The binder, a nanobody, covered a surface of a bacterial DUF4358 domain-containing protein where an isoleucine-rich helix lies beside several strands, forming a hydrophobic patch bordered by polar and acidic residues. Every structure and outcome described here was predicted by computation, and none was measured.

Target sequence: MVLPDEFISNYYGVDVSTLDEYVFSMSETAVSAETIAILKSKDSGSTDALAASLQTVIDQKRSEMENYLPDQFQIVDKSSVHVEGNYVYLVISEHADSISQIILDGIR

Starting nanobody: QVQLQESGGGLVQAGGSLRLSCAASGNLSDIAIVGWYRQAPGKEREFVAAIFSLGLSGYADSVKGRFTISRDNAKNTVYLQMNSLKPEDTAVYYCASLESDYWGQGTQVTVSS

Computed backbone of the complex, before any changes:
């Protein structure tokens, strides 16, 4: 489910006014950690802050899944935030390698 | 909940073309990534192509240059244009929302030599 702008700003601190393009999607179910976030910053000065905001998503999902949902915890634990040029992105998915490669190929 | 339905499969001669459609029941802009996968008899399902709501797209090596994925938000549909078809492209093709792991019923593509 693609998240609305006010949710992204209020819960994750991502200032959407600094972005050229973005999508932020999460599972609707509490038992799935699946997340796709792709943020294209207008300039490179914002990418560190965006990466920190996406890192809080990982940290929150790790805390929620630890000891309760071991399969989901494992996919969260393997996840990391990526910065490529003005793009900052995060993929938490059992298909993360494939999805991340598609993103990287589209950026380059 | 957005549902996806495939169509456009059929029988075609090698070298021919088909266009598959993946129609969304709801607003396609609520889906971050739509992918096409295929499964031939006795084989595992394999990735074919995907497109993001941002317009970024990617392809499996076996189809690069022959297949084009596109997105029409006005029609709530993702398309897979398949050109220069080969017998090894014969499979059931599935579209899916990868962030929710939701799969359609599939559409059969058969490429005769």
């Amino acid at each position: 489910m693609v998240l609305p702008d006010e949710f992204i700003s209020n819960y994750y601190g991502v200032d959407v006014s600094t972005l050229d393009e973005y999508v932020f999607s999460m599972s609707e179910t509490a038992v799935s950690a699946e997340t796709i976030a792709i943020l294209k910053s207008k300039d490179s000065g914002s990418t560190d802050a965006l990466a920190a905001s996406l890192q809080t998503v990982i940290d929150q999902k790790r805390s929620e899944m630890e000891n309760y949902l071991p399969d989901q915890f494992q996919i969260v634990d393997k996840s990391s935030v990526h910065v490529e040029g003005n793009y900052v992105y995060l993929v938490i998915s059992e298909h993360a390698d494939s999805i991340s490669q598609i993103i990287l190929d589209g950026i380059r | 909940q957005v549902q996806l339905q495939e169509s456009g499969g059929g029988l075609v001669q090698a070298g021919g073309s088909l266009r598959l459609s993946c129609a969304a029941s709801g607003n396609l802009s609520d889906i971050a990534i739509v992918g096409w996968y295929r499964q031939a008899p006795g084989k595992e399902r394999e990735f074919v192509a995907a497109i993001f709501s941002l317009g970024l797209s990617g392809y499996a090596d076996s189809v690069k240059g022959r297949f084009t994925i596109s997105r029409d938000n006005a029609k709530n549909t993702v398309y897979l244009q398949m050109n220069s078809l080969k017998p090894e492209d014969t499979a059931v093709y599935y579209c899916a929302s990868l962030e929710s792991d939701y799969w359609g019923q599939g559409t059969q593509v058969t490429v005769s030599s």

Residues are numbered sequentially along each chain, without an antibody numbering scheme, and all mutations were in the binder.

## Candidate 1: A32Q and L54A

A32Q with L54A ranked far lower than the starting design. In CDR2, L54 had rested against target E21, Y22, V23 and I38, while A32 in CDR1 had grazed target V2, V23 and S25. The candidate could not be placed reliably. Alanine may have removed useful packing, or glutamine may have crowded the strands.

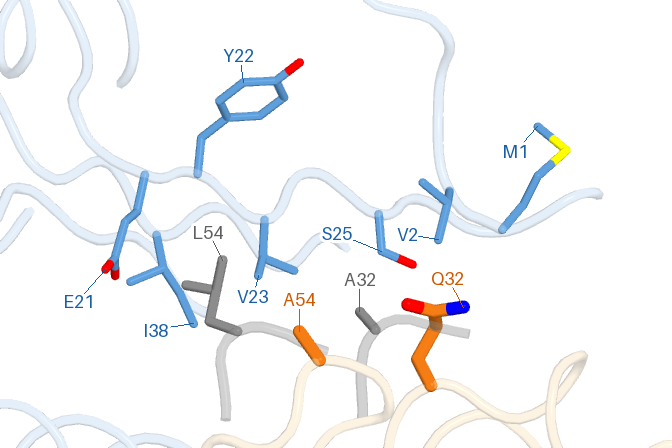
L54A and A32Q are shown with old side chains in gray, new ones in orange and target residues, including E21, V23 and I38, in blue. Only one of the repeated predictions is pictured each time, with dashes for its possible hydrogen bonds; only those that persist from model to model count as bonds in the text.

## Candidate 2: A32Q and F52W

Pairing A32Q with F52W was predicted to impair binding severely. F52 in CDR2 had sat among target I38, I99, I102 and I103, and A32 lay near the target strands. No dependable binding mode emerged. Both mutations added bulk, so either could have overfilled the interface.

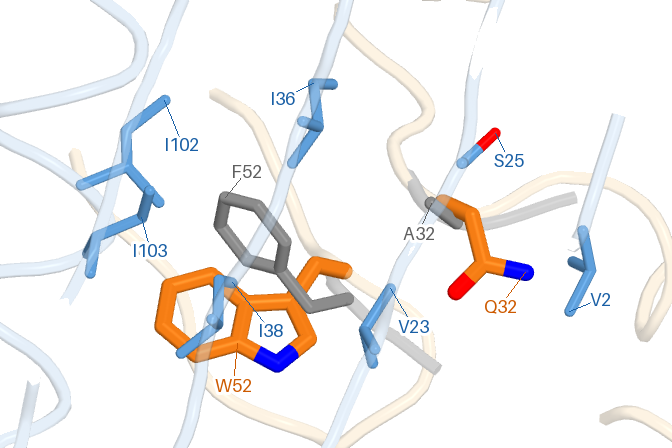
F52W and A32Q are shown with target V23, I36, I38, I102 and I103.

## Candidate 3: I33Y and L56G

With I33Y and L56G, predicted affinity was much lower. Binder I33 had contacted target I36, and binder L56 had covered target G106. The new complex was too uncertain to interpret, although tyrosine may have fitted poorly, and glycine may have cost packing and loosened CDR2.

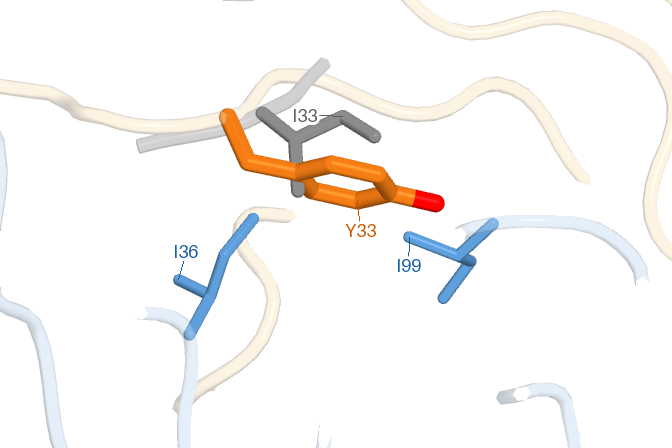
I33Y is shown beside target I36 and I99.

## Candidate 4: F52M and E99D

F52M with E99D was expected to enhance affinity greatly, and this candidate became the best design so far. M52 kept the contacts with target I102 and I103 but gave up I38 and I99. In CDR3, E99 had only skimmed the surface, whereas the shorter D99 hydrogen-bonded to target S25 and lay against target I36.

Binder A32 also gained contact with target V23 and I36, and binder I33 with target I103, although the backbone hydrogen bond between binder D30 and target V2 was lost. A flexible methionine and a shorter acid may have let the loops settle closer, but their contributions were not separated.

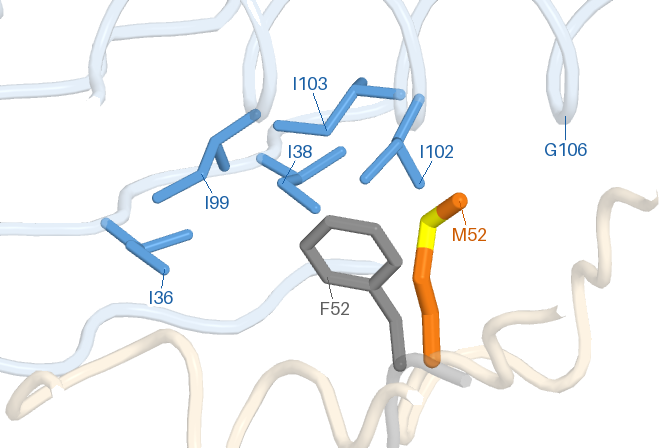
F52M is shown among target I38, I99, I102 and I103.

## Candidate 5: L98I

L98I ranked far lower than the best design so far. L98 in CDR3 had leaned on target I99, and with isoleucine the binder had no reliable placement. Because the two side chains are equal in size and similarly hydrophobic, the loss suggested sensitivity to shape, perhaps to branching near the backbone.

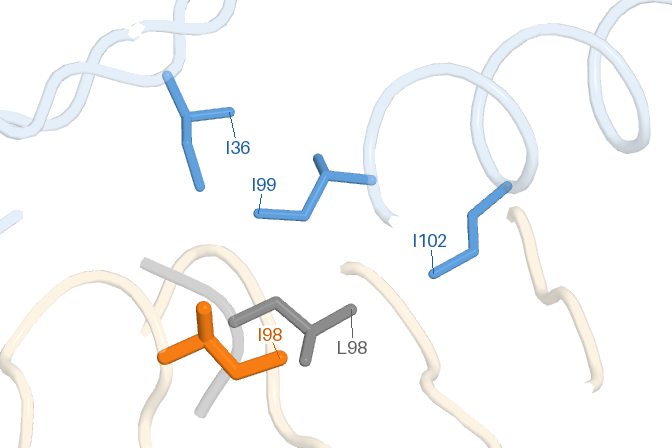
L98I is shown with target I36, I99 and I102.

## Candidate 6: D30E and I33F

Together, D30E and I33F were expected to reduce affinity sharply. Position 30 remained peripheral, but F33 met target I99 in place of I36 and I103. The binder shifted, bringing framework Y37 and F47 onto target H95 and S98, respectively. Binder A32 lost target V23 and I36, and binder L56 lost target Y87. The ring may have been too large for the space that isoleucine filled.

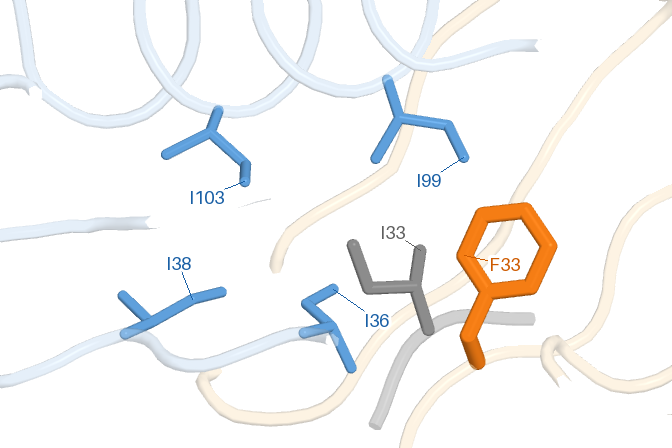
I33F is shown with target I36, I38, I99 and I103.

## Candidate 7: L56H and S57T

Predicted affinity with L56H and S57T was much higher, and both were carried forward. L56 had made only packing contacts, with target Y87, G106 and I107. H56 stayed against G106 and I107 while hydrogen-bonding to target E21, Y87 and the G106 backbone. Binder M52 moved from target I102 to G106.

Histidine can donate and accept hydrogen bonds, which plausibly suited this polar rim. T57, like serine, only brushed target G106, making H56 the likelier contributor, although it was not introduced alone.

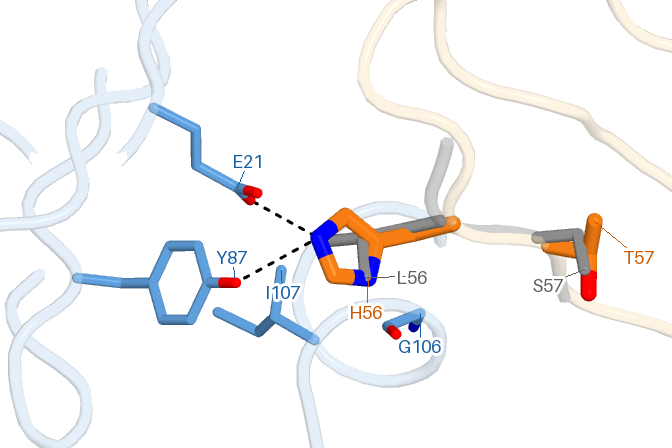
L56H and S57T are shown with target E21, Y87, G106 and I107.

## Candidate 8: L98W

L98W was predicted to impair binding heavily. Leucine had contacted target I99, whereas the tryptophan candidate yielded no trustworthy complex. As with isoleucine, a poor match of shape was a reasonable inference, here with added bulk.

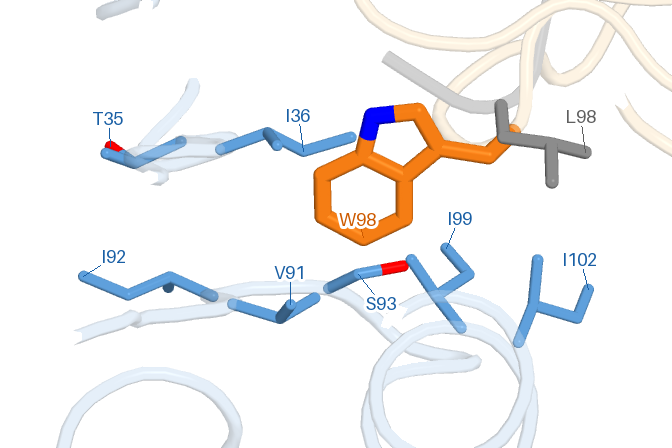
L98W is shown laid onto the earlier design's pose, near target I36, I99 and I102.

## Candidate 9: A32V and L54P

The candidate carrying A32V and L54P ranked far lower. V32 retained target V23 but lost I36, and P54 kept only target E21, releasing Y22, V23 and I38. The hydrogen bond from binder D99 to target S25 also disappeared. Proline probably lacked the reach of leucine, and valine may have disturbed the close fit nearby.

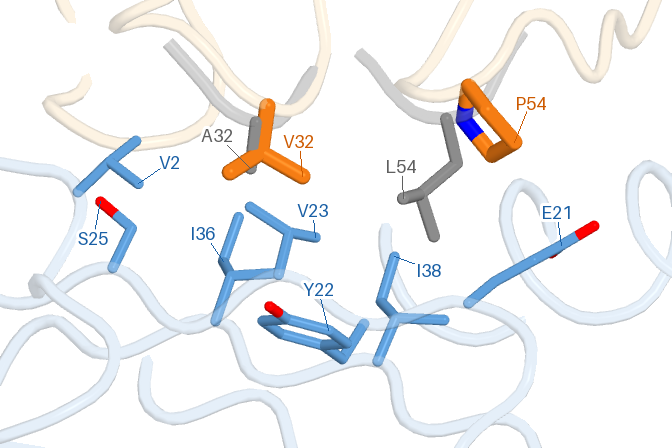
A32V and L54P are shown with target E21, Y22, V23, I36 and I38.

## Candidate 10: H56V and S100R

H56V combined with S100R was expected to reduce affinity greatly. H56 had hydrogen-bonded to target E21, Y87 and G106, while binder S100 had scarcely reached target E34. The candidate's position was unresolved. A valine side chain cannot form hydrogen bonds, which offered a likely explanation, though this pair alone could not exclude an effect of arginine.

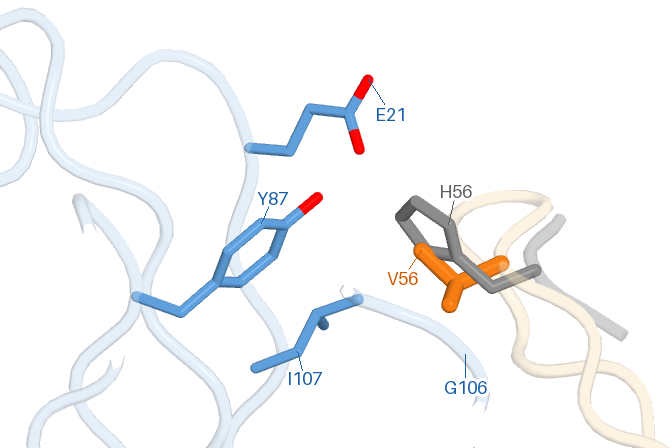
H56V is shown with target E21, Y87, G106 and I107.

## Candidate 11: T57A

T57A left predicted affinity about the same and was not retained. Both side chains made only marginal contact with target G106, and binder M52 gained a contact with target I38. The threonine side chain therefore appeared dispensable, supporting histidine as the source of the gain in candidate 7.

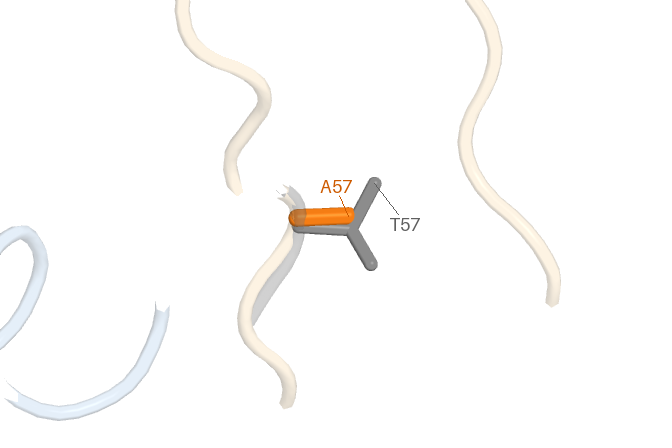
T57A is shown with no target residue close enough to be drawn.

## Candidate 12: S29A

S29A ranked about level with the best design so far and was not adopted. Serine and alanine at this CDR1 position both grazed target V2, suggesting that the hydroxyl contributed little.

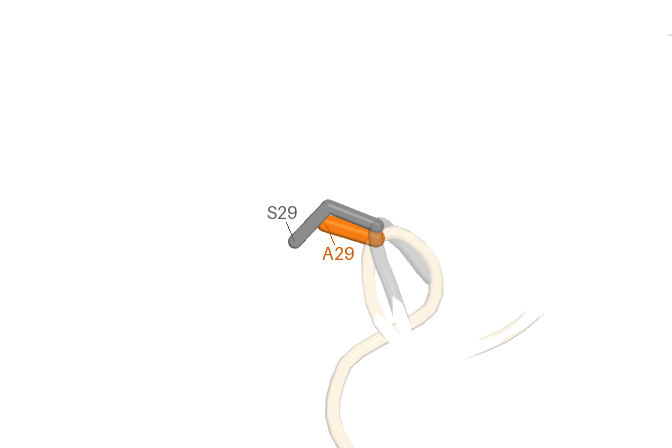
S29A is shown without target residues, as none lay close enough.

## Candidate 13: S100K

With S100K, predicted affinity was far lower. Serine had lightly touched target E34, and lysine made similarly faint contact with target M1 and E34. Binder D101, however, now lay near target E34. Repulsion between these acids may have contributed, but lysine's own contacts did not explain so large a loss.

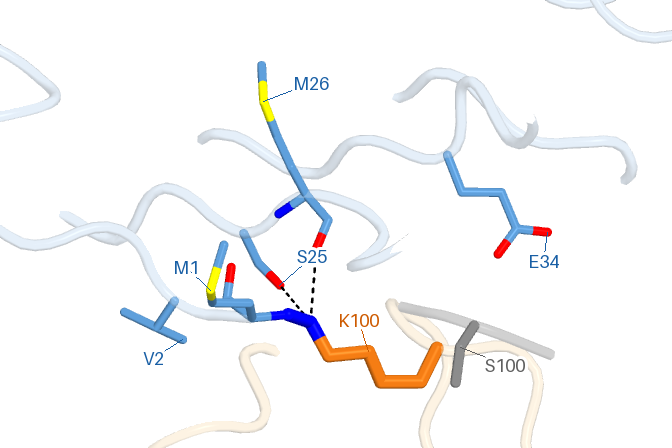
S100K is shown with target M1, S25 and E34.

## Candidate 14: G58S

G58S was predicted to improve binding and became part of the best design so far. Glycine had made no consistent contact, whereas serine lay against target I102 and D105 and hydrogen-bonded to D105. Its small hydroxyl side chain apparently extended CDR2 onto an acidic part of the helix without displacing other contacts.

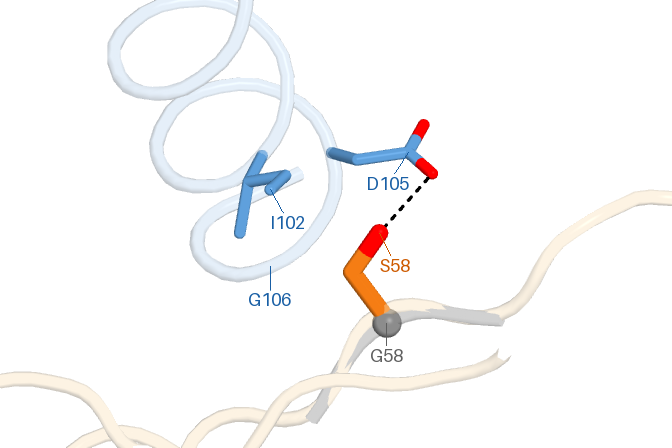
G58S is shown with target I102, D105 and G106.

## Candidate 15: A32W and S100H

A32W with S100H ranked much lower. A32 had contacted target V23 and I36, while W32 spread across target S25, I36, I38, I99 and I103. Meanwhile, binder I33 lost target I36 and I103, and binder L98 lost target I99. H100 stayed peripheral. Tryptophan seemed to gain its contacts by displacing its neighbours, although histidine could have shared responsibility.

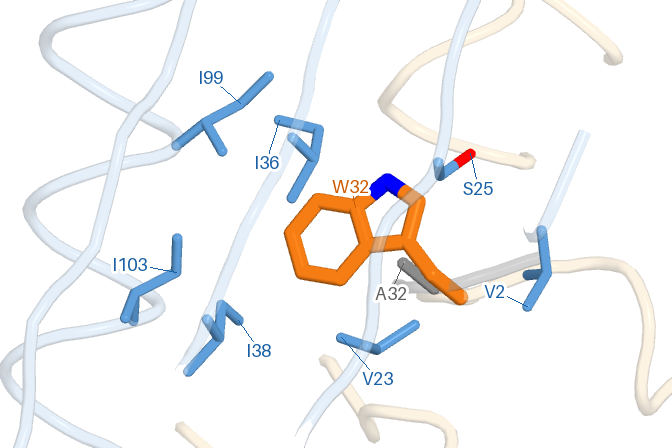
A32W is shown with target S25, I36, I38, I99 and I103.

## Candidate 16: S100R

S100R alone was expected to leave affinity essentially unchanged and was not kept. Arginine reached target S27, where serine had only brushed target E34. This pointed to H56V as the main liability in candidate 10 and indicated that positive charge alone did not explain the lysine result.

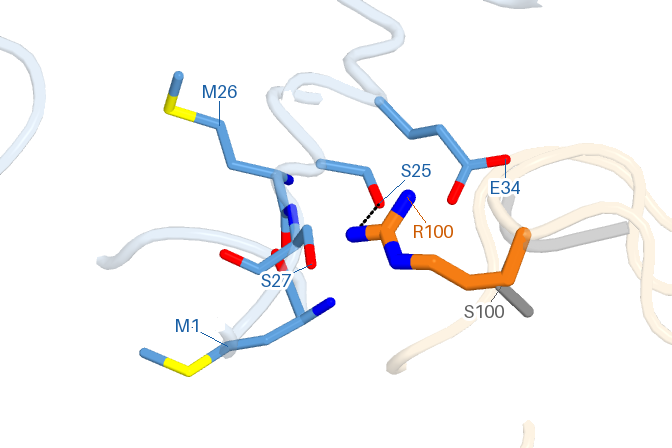
S100R is shown with target S25, S27 and E34.

## Candidate 17: L98I and D101E

L98I with D101E was predicted to impair binding. I98 kept target I99 and added I102. D101 had hydrogen-bonded to target H95 despite lying near target E94, but E101 lost that bond and lay near both E34 and E94 of the target. Binder D99 also approached E34 and lost target S25 and I36, while binder A32 lost I36. Lost hydrogen bonds and acid repulsion were plausible causes, though L98I had already ranked far lower by itself.

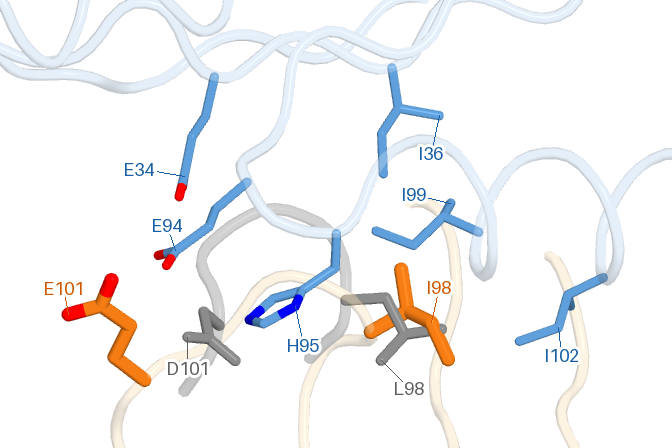
L98I and D101E are shown with target E34, E94, H95, I99 and I102.

## Candidate 18: A50I and M52S

For A50I with M52S, predicted affinity was much lower. Binder A50 had scarcely met target I102, and M52 had covered target I103 and G106. No credible arrangement was found. Serine may have left hydrophobic surface uncovered, or isoleucine may have crowded the helix.

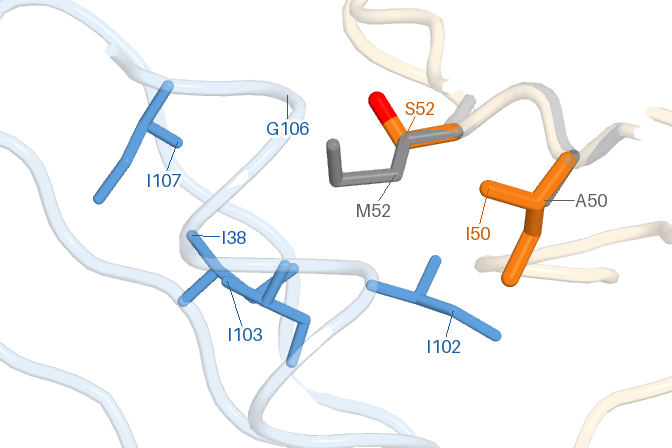
M52S and A50I are shown laid onto the earlier design's pose, near target I102, I103 and G106.

## Final design and target preferences

Candidate 14 was the best overall. It carried F52M, L56H, S57T, G58S and E99D, ranked far higher than the starting design and had a confidently predicted interface.

Final nanobody: QVQLQESGGGLVQAGGSLRLSCAASGNLSDIAIVGWYRQAPGKEREFVAAIMSLGHTSYADSVKGRFTISRDNAKNTVYLQMNSLKPEDTAVYYCASLDSDYWGQGTQVTVSS

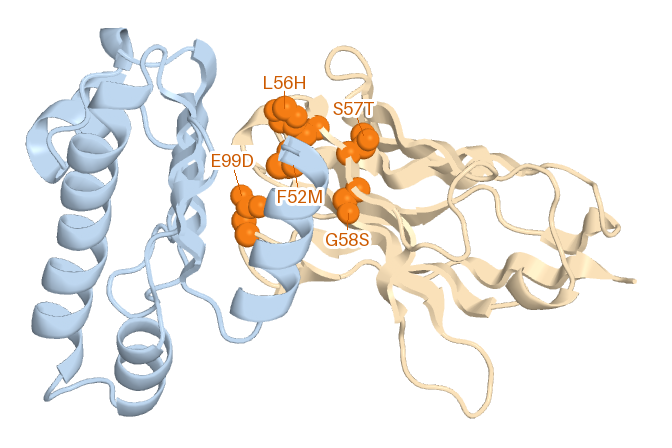
The whole final complex is shown with the target in pale blue, the binder in pale orange and side chains differing from the start as orange spheres.

The predictions favored moderately sized hydrophobic side chains over the centre of the patch: binder I33 against target I36 and I103, M52 against target I103 and G106, L54 across target E21, Y22, V23 and I38, and L98 against target I99. A small A32 fitted beside target V23 and I36, and framework F47, never varied, covered target I102. At the rim, they favored compact hydrogen-bonding side chains: binder H56 for target E21, Y87 and G106, S58 for target D105, D99 for target S25, and D101 for target H95.

Binder positions 29 and 57 tolerated alanine, and position 100 tolerated arginine but not lysine. The predictions disfavored replacing L98 with isoleucine or tryptophan, or removing the hydrogen bonds of H56. Less certainly, because the evidence came mostly from paired mutations, they also disfavored added bulk at positions 32 and 33, small side chains at 52 and 54, and changes that brought CDR3 acids close to target E34.